# Fitting a minibinder to a charged helical surface

The site on this DUF7344 domain-containing protein posed a familiar chemical problem: its helices mixed nonpolar side chains with arginines and glutamates. A binder had to cover the greasy surface without stranding the charges beside it. Every structure and binding outcome here came from computation, and none from experiment.

Target sequence: MCSQLSEPRCYVLLGARRRREVLRALQDLETPVSVRRLAEAIAASEPEERDRDIIERIHLTLHHNHLPRLAAAQVVDYDSDDGTVTQAANFGTLVGVLERVNASERPWADCME

Starting binder, 63 residues: QDEFDEEFKSLAYEFVSYLLENGLIDSEFENPSFLYKIYRHLKKNGKDAKKVMKEIFEEALSD

Co-folded model of the target and the binder:
């Protein structure tokens, strides 16, 4: 009942690149997944940010900012004591909005793949 | 063409000004490229992009 995502709320959550990266990573990872493993996956998918300490910086921002906000919206379940993340009730909804937005601006390279 | 880009620029500027007036700095929108994707999506689907973008700004503040 109180787990519904409004369209504006979806766009706010998707406004942060880090939150979009979390969604993409969680689509490919077996869950439950550690926040550390999630940060590693995000760092590996961003060639320009492959510096060795980048993973730690991502981990801290996920823990302090992005995962709590996604959890409050029931997009993920974030167990901060265990440091684990799973997909939650609104995960598919938010991913669906992201895909529709990206489809409107799909680069020509995606069409070639 | 440029009219389309000028509308987005005005909305983006209004968004940053609105956050500053309310004592908020939203570093999460540091790069406006995804906001532009949302704007384009709304325009392509015949939505009132200006209205919806303002609703997004208001929702971000009620976070």
């Amino acid at each position: 009942m109180c787990s519904q995502l409004s369209e504006p709320r979806c766009y706010v959550l998707l406004g942060a690149r880090r939150r979009r990266e979390v969604l993409r990573a969680l689509q490919d990872l077996e869950t439950p997944v550690s926040v550390r493993r999630l940060a590693e996956a995000i760092a590996a998918s961003e060639p320009e940010e492959r510096d060795r300490d980048i993973i730690e910086r991502i981990h801290l921002t996920l823990h302090h900012n992005h995962l709590p906000r996604l959890a409050a919206a029931q997009v993920v379940d974030y167990d901060s004591d265990d440091g684990t993340v799973t997909q939650a009730a609104n995960f598919g909804t938010l991913v669906g909005v992201l895909e529709r937005v990206n489809a409107s601006e799909r680069p020509w390279a995606d069409c070639m793949e | 063409q440029d009219e389309f880009d000028e509308e987005f620029k005005s909305l983006a500027y209004e968004f940053v000004s609105y956050l500053l007036e309310n004592g908020l700095i939203d570093s999460e929108f540091e790069n406006p490229s995804f906001l532009y994707k949302i704007y384009r999506h709304l325009k392509k689907n015949g939505k009132d992009a200006k209205k919806v973008m303002k609703e997004i700004f208001e929702e971000a503040l009620s976070d």

Each step made substitutions in the incumbent, the best binder so far, and was judged against it.

## The faces of helices 2 and 3

Step 1 made Phe29→Leu/Phe34→Asn/Lys37→His in helix 2. Phe29 had rested on target Gly15, and Phe34 on target Leu14, Arg20, Leu98 and Val101. Lys37 had hydrogen-bonded to target Asn102 and touched Glu105. Predicted engagement faded. No reliable pose emerged, though losing aromatic surface was a plausible cause.

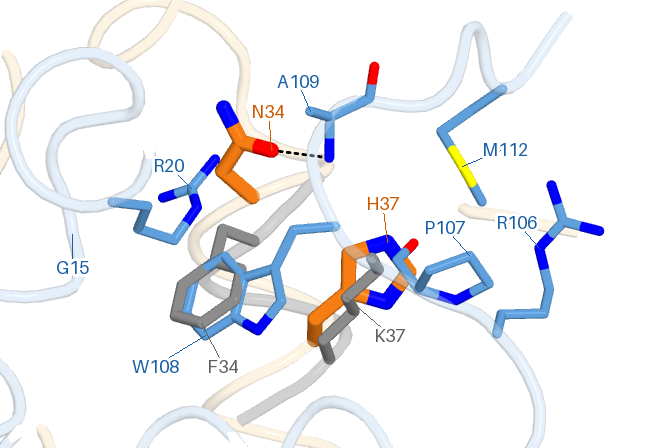
Phe34→Asn/Lys37→His near target Gly15, Arg20 and Trp108, with old side chains gray, new ones orange and target residues blue. The close-ups each come from a single predicted structure, whose polar contacts are dashed; some don't hold up in repeat predictions, and the text doesn't count them.

Step 2 combined Phe29→Asn/Glu55→Lys/Glu59→Tyr. Phe29 had touched target Gly15, both helix 3 glutamates had touched Pro8, and Glu59 had also reached Arg9 and Val12. The computed binding outlook was negative. The variant could not be placed confidently, and no single substitution could be blamed.

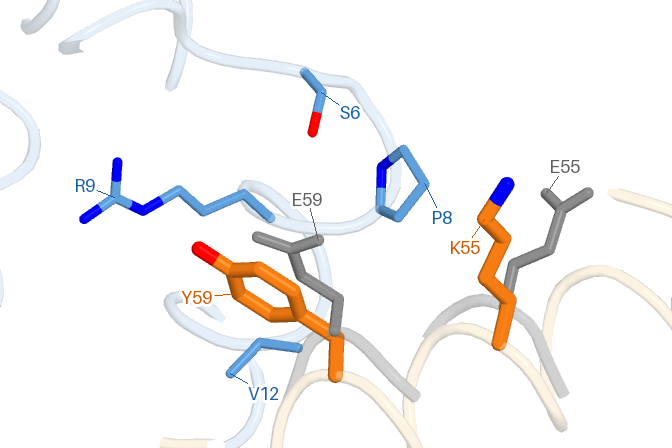
Glu55→Lys/Glu59→Tyr near target Pro8, Arg9 and Val12.

Step 3 introduced Lys37→Leu/His41→Asp/Lys47→His. Lys37 had met target Asn102 and Glu105, while His41 had lain against Val101 and hydrogen-bonded to Ser104 and the Arg100 backbone. Lys47, in a loop, had no steady partner. This binder was expected to bind more avidly and became the incumbent. In a shifted pose, Leu37 lay on target Glu105, and Asp41 formed a salt bridge with Arg100 and a hydrogen bond with Tyr11. His47 hydrogen-bonded to target Glu7 and touched Pro8 and Tyr11, while Phe29 left Gly15. The new polar pairs probably helped, but their shares could not be separated.

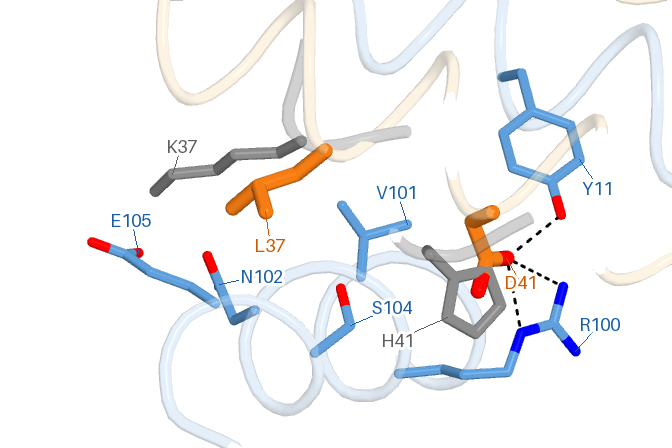
Lys37→Leu/His41→Asp near target Tyr11, Arg100 and Glu105.

## The nonpolar patch and its surroundings

Step 4 tried Phe34→Met, where the ring now covered target Arg20, Leu98 and Val101. The predicted outcome was a wash, so Phe34 stayed. Methionine lost Leu98 but kept the other two, suggesting that a flexible nonpolar chain could do much of the ring's work.

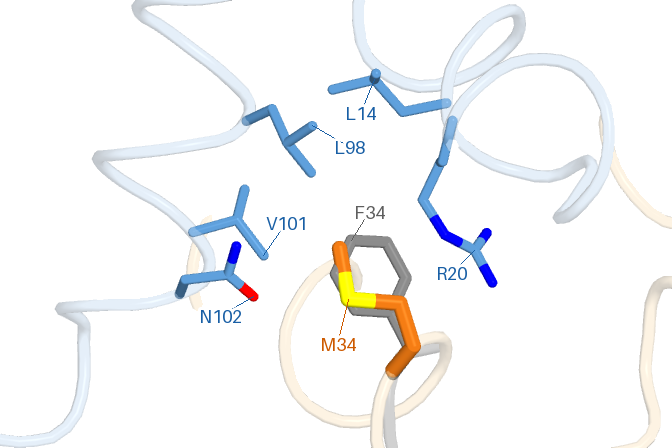
Phe34→Met near target Arg20, Leu98 and Val101.

Step 5 made Asp63→Glu at the binder's tail, which had hydrogen-bonded to target Asn65 and paired with Arg69. Modelled engagement remained steady, and the incumbent stood. Glutamate only grazed target Asn65, His66 and Arg69, so the original bonds had probably contributed little.

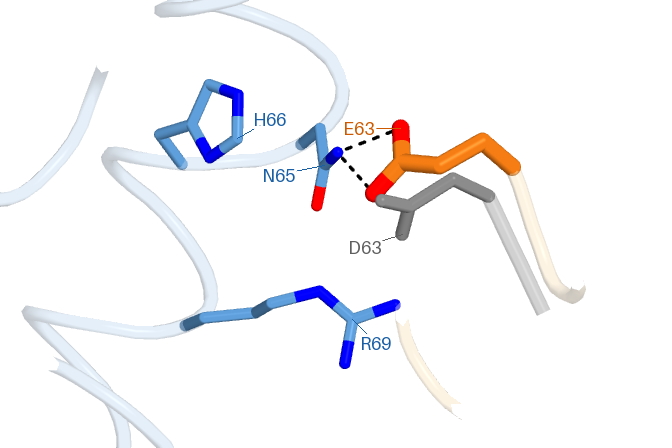
Asp63→Glu near target Asn65, His66 and Arg69.

Step 6 joined Phe34→Thr/Asp41→Trp/Glu55→Thr. Phe34 had covered the target's Leu98 and Val101 patch, Asp41 had linked Tyr11 and Arg100, and Glu55 had touched Val12. The predicted outlook was strongly negative, with no dependable pose. Shrinking one side chain and replacing a paired charge with a bulky ring could each have hurt.

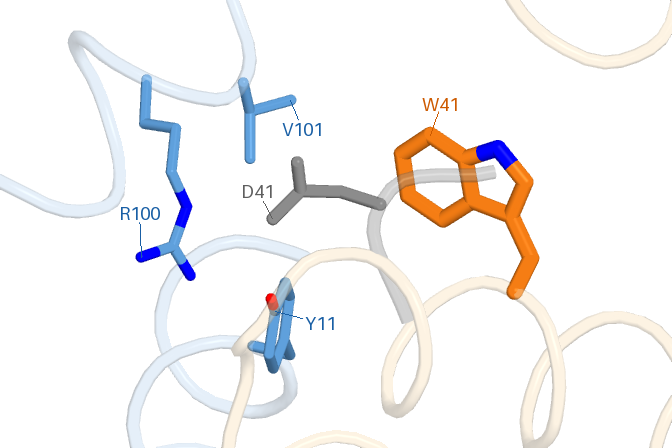
Asp41→Trp, overlaid on the earlier pose, near target Tyr11, Arg100 and Val101.

## Along helix 2 and the following loop

Step 7 made Asn45→Arg at the end of helix 2, where asparagine had only brushed target Glu7, Tyr11 and Arg100. The variant was predicted to bind more avidly and took over as incumbent. Arg45 formed a salt bridge with target Glu7 and lay against Arg100, although binder His47 lost touch with Tyr11. Reaching the glutamate apparently outweighed repulsion between the arginines.

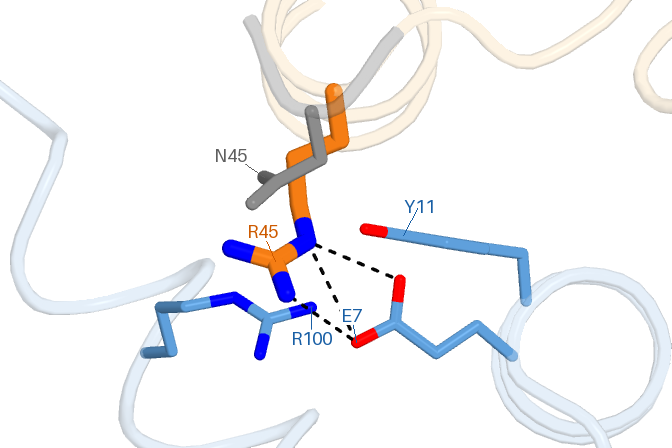
Asn45→Arg near target Glu7, Tyr11 and Arg100.

Step 8 tested Asp41→Leu. The aspartate had sat against target Tyr11 and Val101, bonding to Tyr11 and Arg100. The computed outcome was a loss. Leucine kept the packing but could make neither the hydrogen bond nor the salt bridge, which suggested that the carboxylate itself mattered.

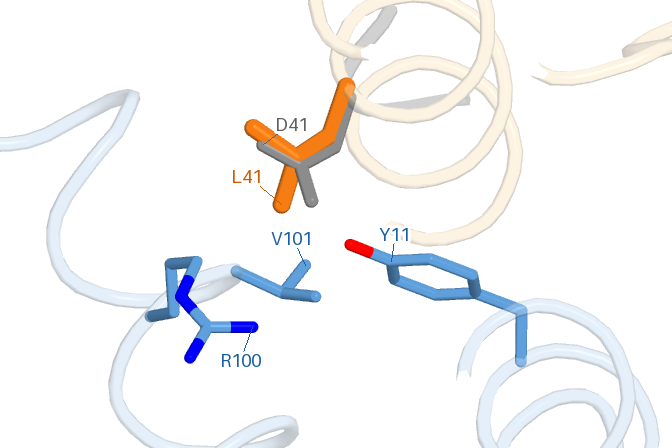
Asp41→Leu near target Tyr11, Arg100 and Val101.

Step 9 combined Gln1→Ser/Phe29→Lys/Leu42→Ala. Gln1 and Phe29 had no steady contacts by then, and Leu42 had touched target Tyr11. Predicted engagement intensified, and all three were carried forward. Ser1 remained unengaged, Lys29 made a backbone hydrogen bond with target Arg17, and Ala42 still touched Tyr11. Binder Arg45 and His47 now packed against target Glu7, and His47 regained Tyr11. The smaller alanine may have let them settle closer, though it was never tested alone.

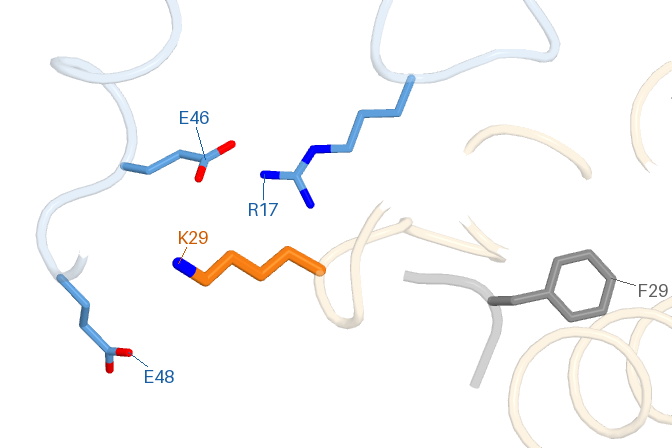
Phe29→Lys near target Arg17, with the old binder overlaid on the new pose.

Step 10 made Phe34→Leu/Ile38→Tyr/His47→Met. Phe34 had covered target Arg20, Leu98 and Val101, Ile38 had met Tyr11 and Leu14, and His47 had bonded to Glu7 beside Pro8 and Tyr11. The modelled outlook was sharply negative, and the pose was uncertain. Crowding at 38 or losing the histidine's hydrogen bond might have contributed.

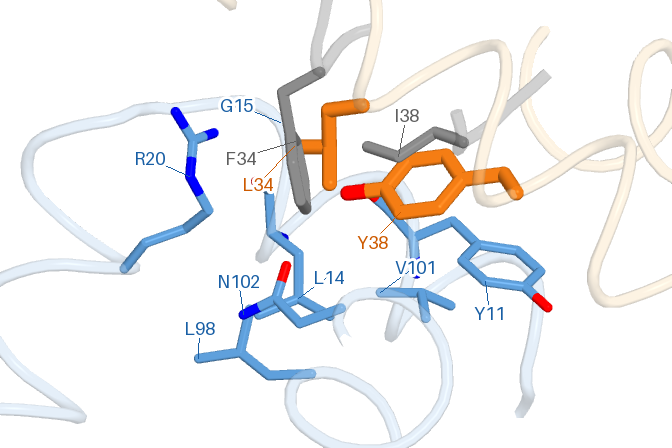
Phe34→Leu/Ile38→Tyr near target Tyr11, Leu14 and Val101.

Step 11 introduced Asp26→Ile/Ala42→Trp/Arg45→His. Asp26 had no steady partner, Ala42 had faced target Tyr11, and Arg45 had paired with Glu7. This binder was expected to bind far less avidly and found no convincing pose. Tryptophan may not have fitted, and histidine, shorter and mostly neutral, was probably a poor stand-in for arginine.

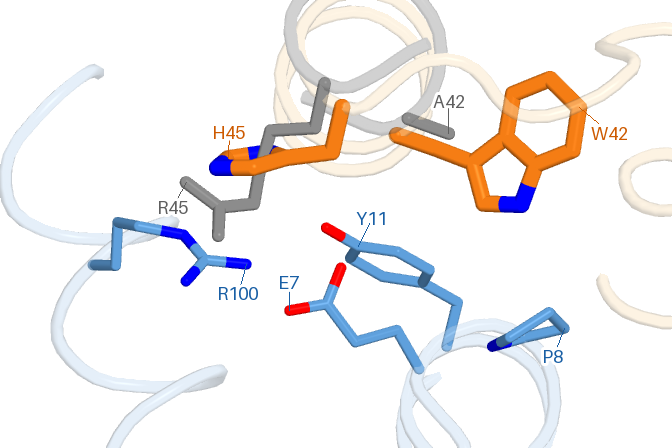
Ala42→Trp/Arg45→His near target Glu7, Tyr11 and Arg100.

Step 12 tried Leu37→Val/Arg45→Asp/Glu55→Tyr, replacing the partners of target Glu105, Glu7 and Val12, respectively. The predicted outcome was a large loss, without a trustworthy pose. An acid facing target Glu7 was one suspect among the three.

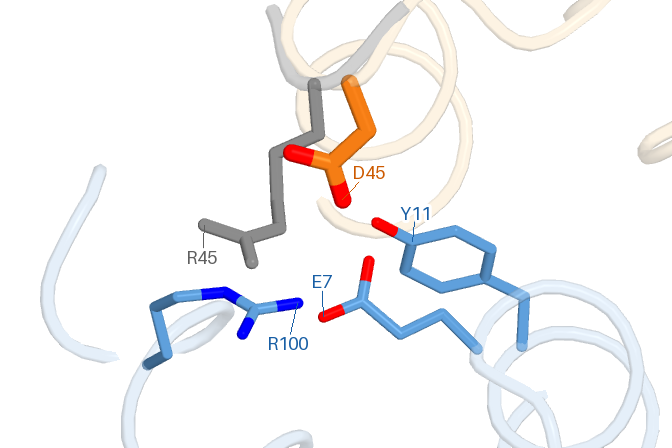
Arg45→Asp, overlaid on the earlier pose, near target Glu7 and Arg100.

Step 13 combined Phe34→Tyr/Leu37→Asn/Glu55→Tyr. The old residues had touched the target's Leu98 and Val101 patch, Glu105 and Val12, respectively. Computed engagement faded markedly, and no firm pose was found. Added polarity on helix 2 might have been costly, but so might Tyr55, shared with the previous step.

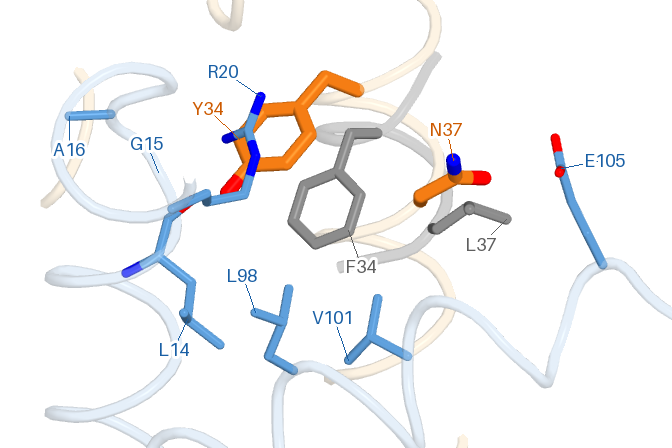
Phe34→Tyr/Leu37→Asn, overlaid on the earlier pose, near target Leu98, Val101 and Glu105.

## Helix 3 and the two ends of helix 2

Step 14 made Pro32→Ile, early in helix 2, where proline had no steady target contact. The predicted outlook was strongly positive, and the variant became the incumbent. Ile32 made no steady contact either, but binder Glu28 gained a salt bridge with target Arg17, and binder Asn31 a hydrogen bond with Arg20. Proline restricts the backbone and lacks an amide hydrogen, so removing it may have repositioned these neighbours.

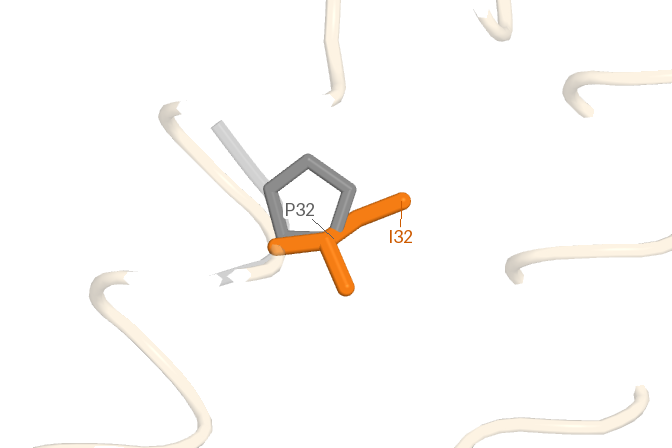
Pro32→Ile, with no target residue close enough to be drawn.

Step 15 tested Ile56→Tyr in helix 3, where isoleucine had nestled against target Val12 and Gly15. The variant was expected to bind much less avidly. Tyrosine lay on target Tyr11 and Val12 in a shifted pose. Binder Glu30 picked up target Arg17, but the bonds from Glu28 and Asn31 were lost. The ring was probably too large for its space.

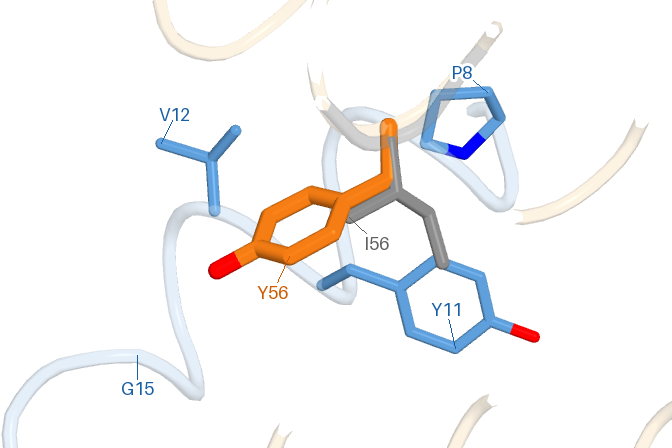
Ile56→Tyr near target Tyr11, Val12 and Gly15, with the old binder overlaid on the new pose.

Step 16 made Glu59→Trp, replacing an acid that had formed salt bridges with target Arg19 and Arg69. The modelled outcome was a heavy loss. Tryptophan spread over both arginines, Val12 and Leu13, and binder Asp63 paired with target Arg69. Broader packing apparently could not replace a charge matched to both arginines.

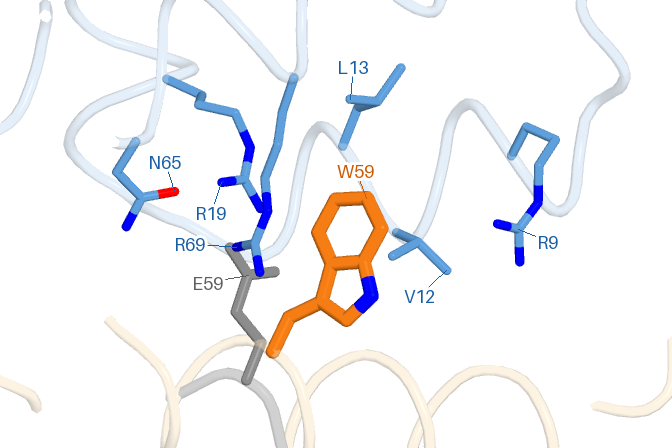
Glu59→Trp near target Val12, Leu13, Arg19 and Arg69.

Step 17 tried Arg45→Glu, where arginine had paired with target Glu7 and leaned on Arg100. Predicted engagement faded steeply, leaving no reliable pose. Glutamate might have suited target Arg100, but repulsion from Glu7 and the lost salt bridge probably dominated.

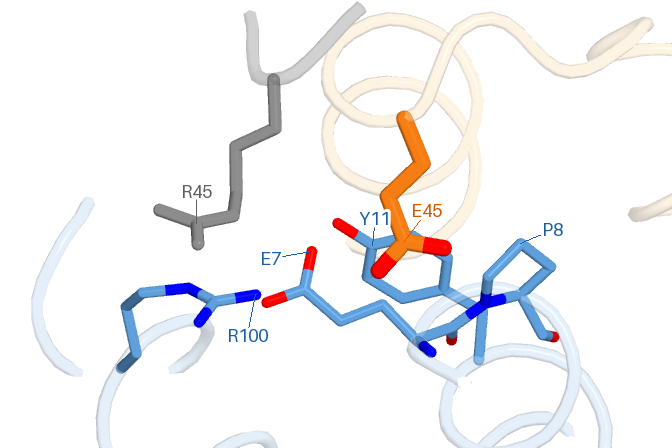
Arg45→Glu, overlaid on the earlier pose, near target Glu7 and Arg100.

## What the target wanted

The best design came from step 14 and carried Gln1→Ser/Phe29→Lys/Pro32→Ile/Lys37→Leu/His41→Asp/Leu42→Ala/Asn45→Arg/Lys47→His. It was predicted to bind far better than the start, through a confidently modelled interface.

Final binder: SDEFDEEFKSLAYEFVSYLLENGLIDSEKENISFLYLIYRDAKKRGHDAKKVMKEIFEEALSD

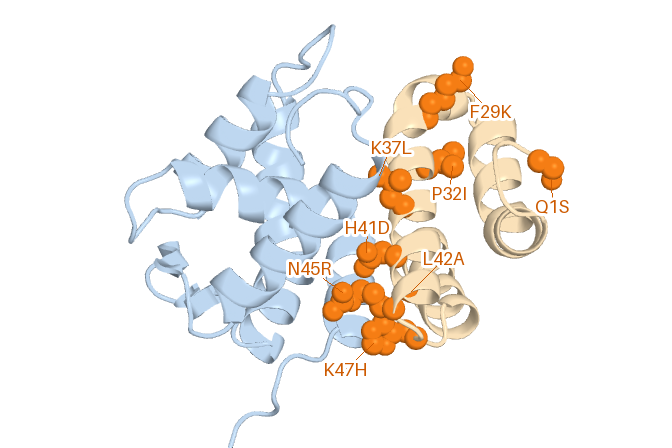
The whole final complex, with the target pale blue, the binder pale orange and side chains that differ from the start as orange spheres.

The predictions favored matched charges around a closely fitted nonpolar centre. Single substitutions supported binder Asp41 facing target Tyr11 and Arg100, Arg45 reaching Glu7, and Glu59 spanning Arg19 and Arg69. They also favored a compact isoleucine at 56, against target Val12 and Gly15, and phenylalanine or methionine at 34, over Val101. Isoleucine was strongly preferred to proline at 32, perhaps because it helped binder Glu28 and Asn31 reach target Arg17 and Arg20.

Binder Ile38, Ala42 and His47 surrounded target Tyr11, and Leu37 lay on Glu105, but these four were only ever changed in combinations. The tail at 63 accepted either acid. The predictions argued against an acid at 45, a bulky ring at 56, and trading the carboxylates at 41 or 59 for nonpolar surface.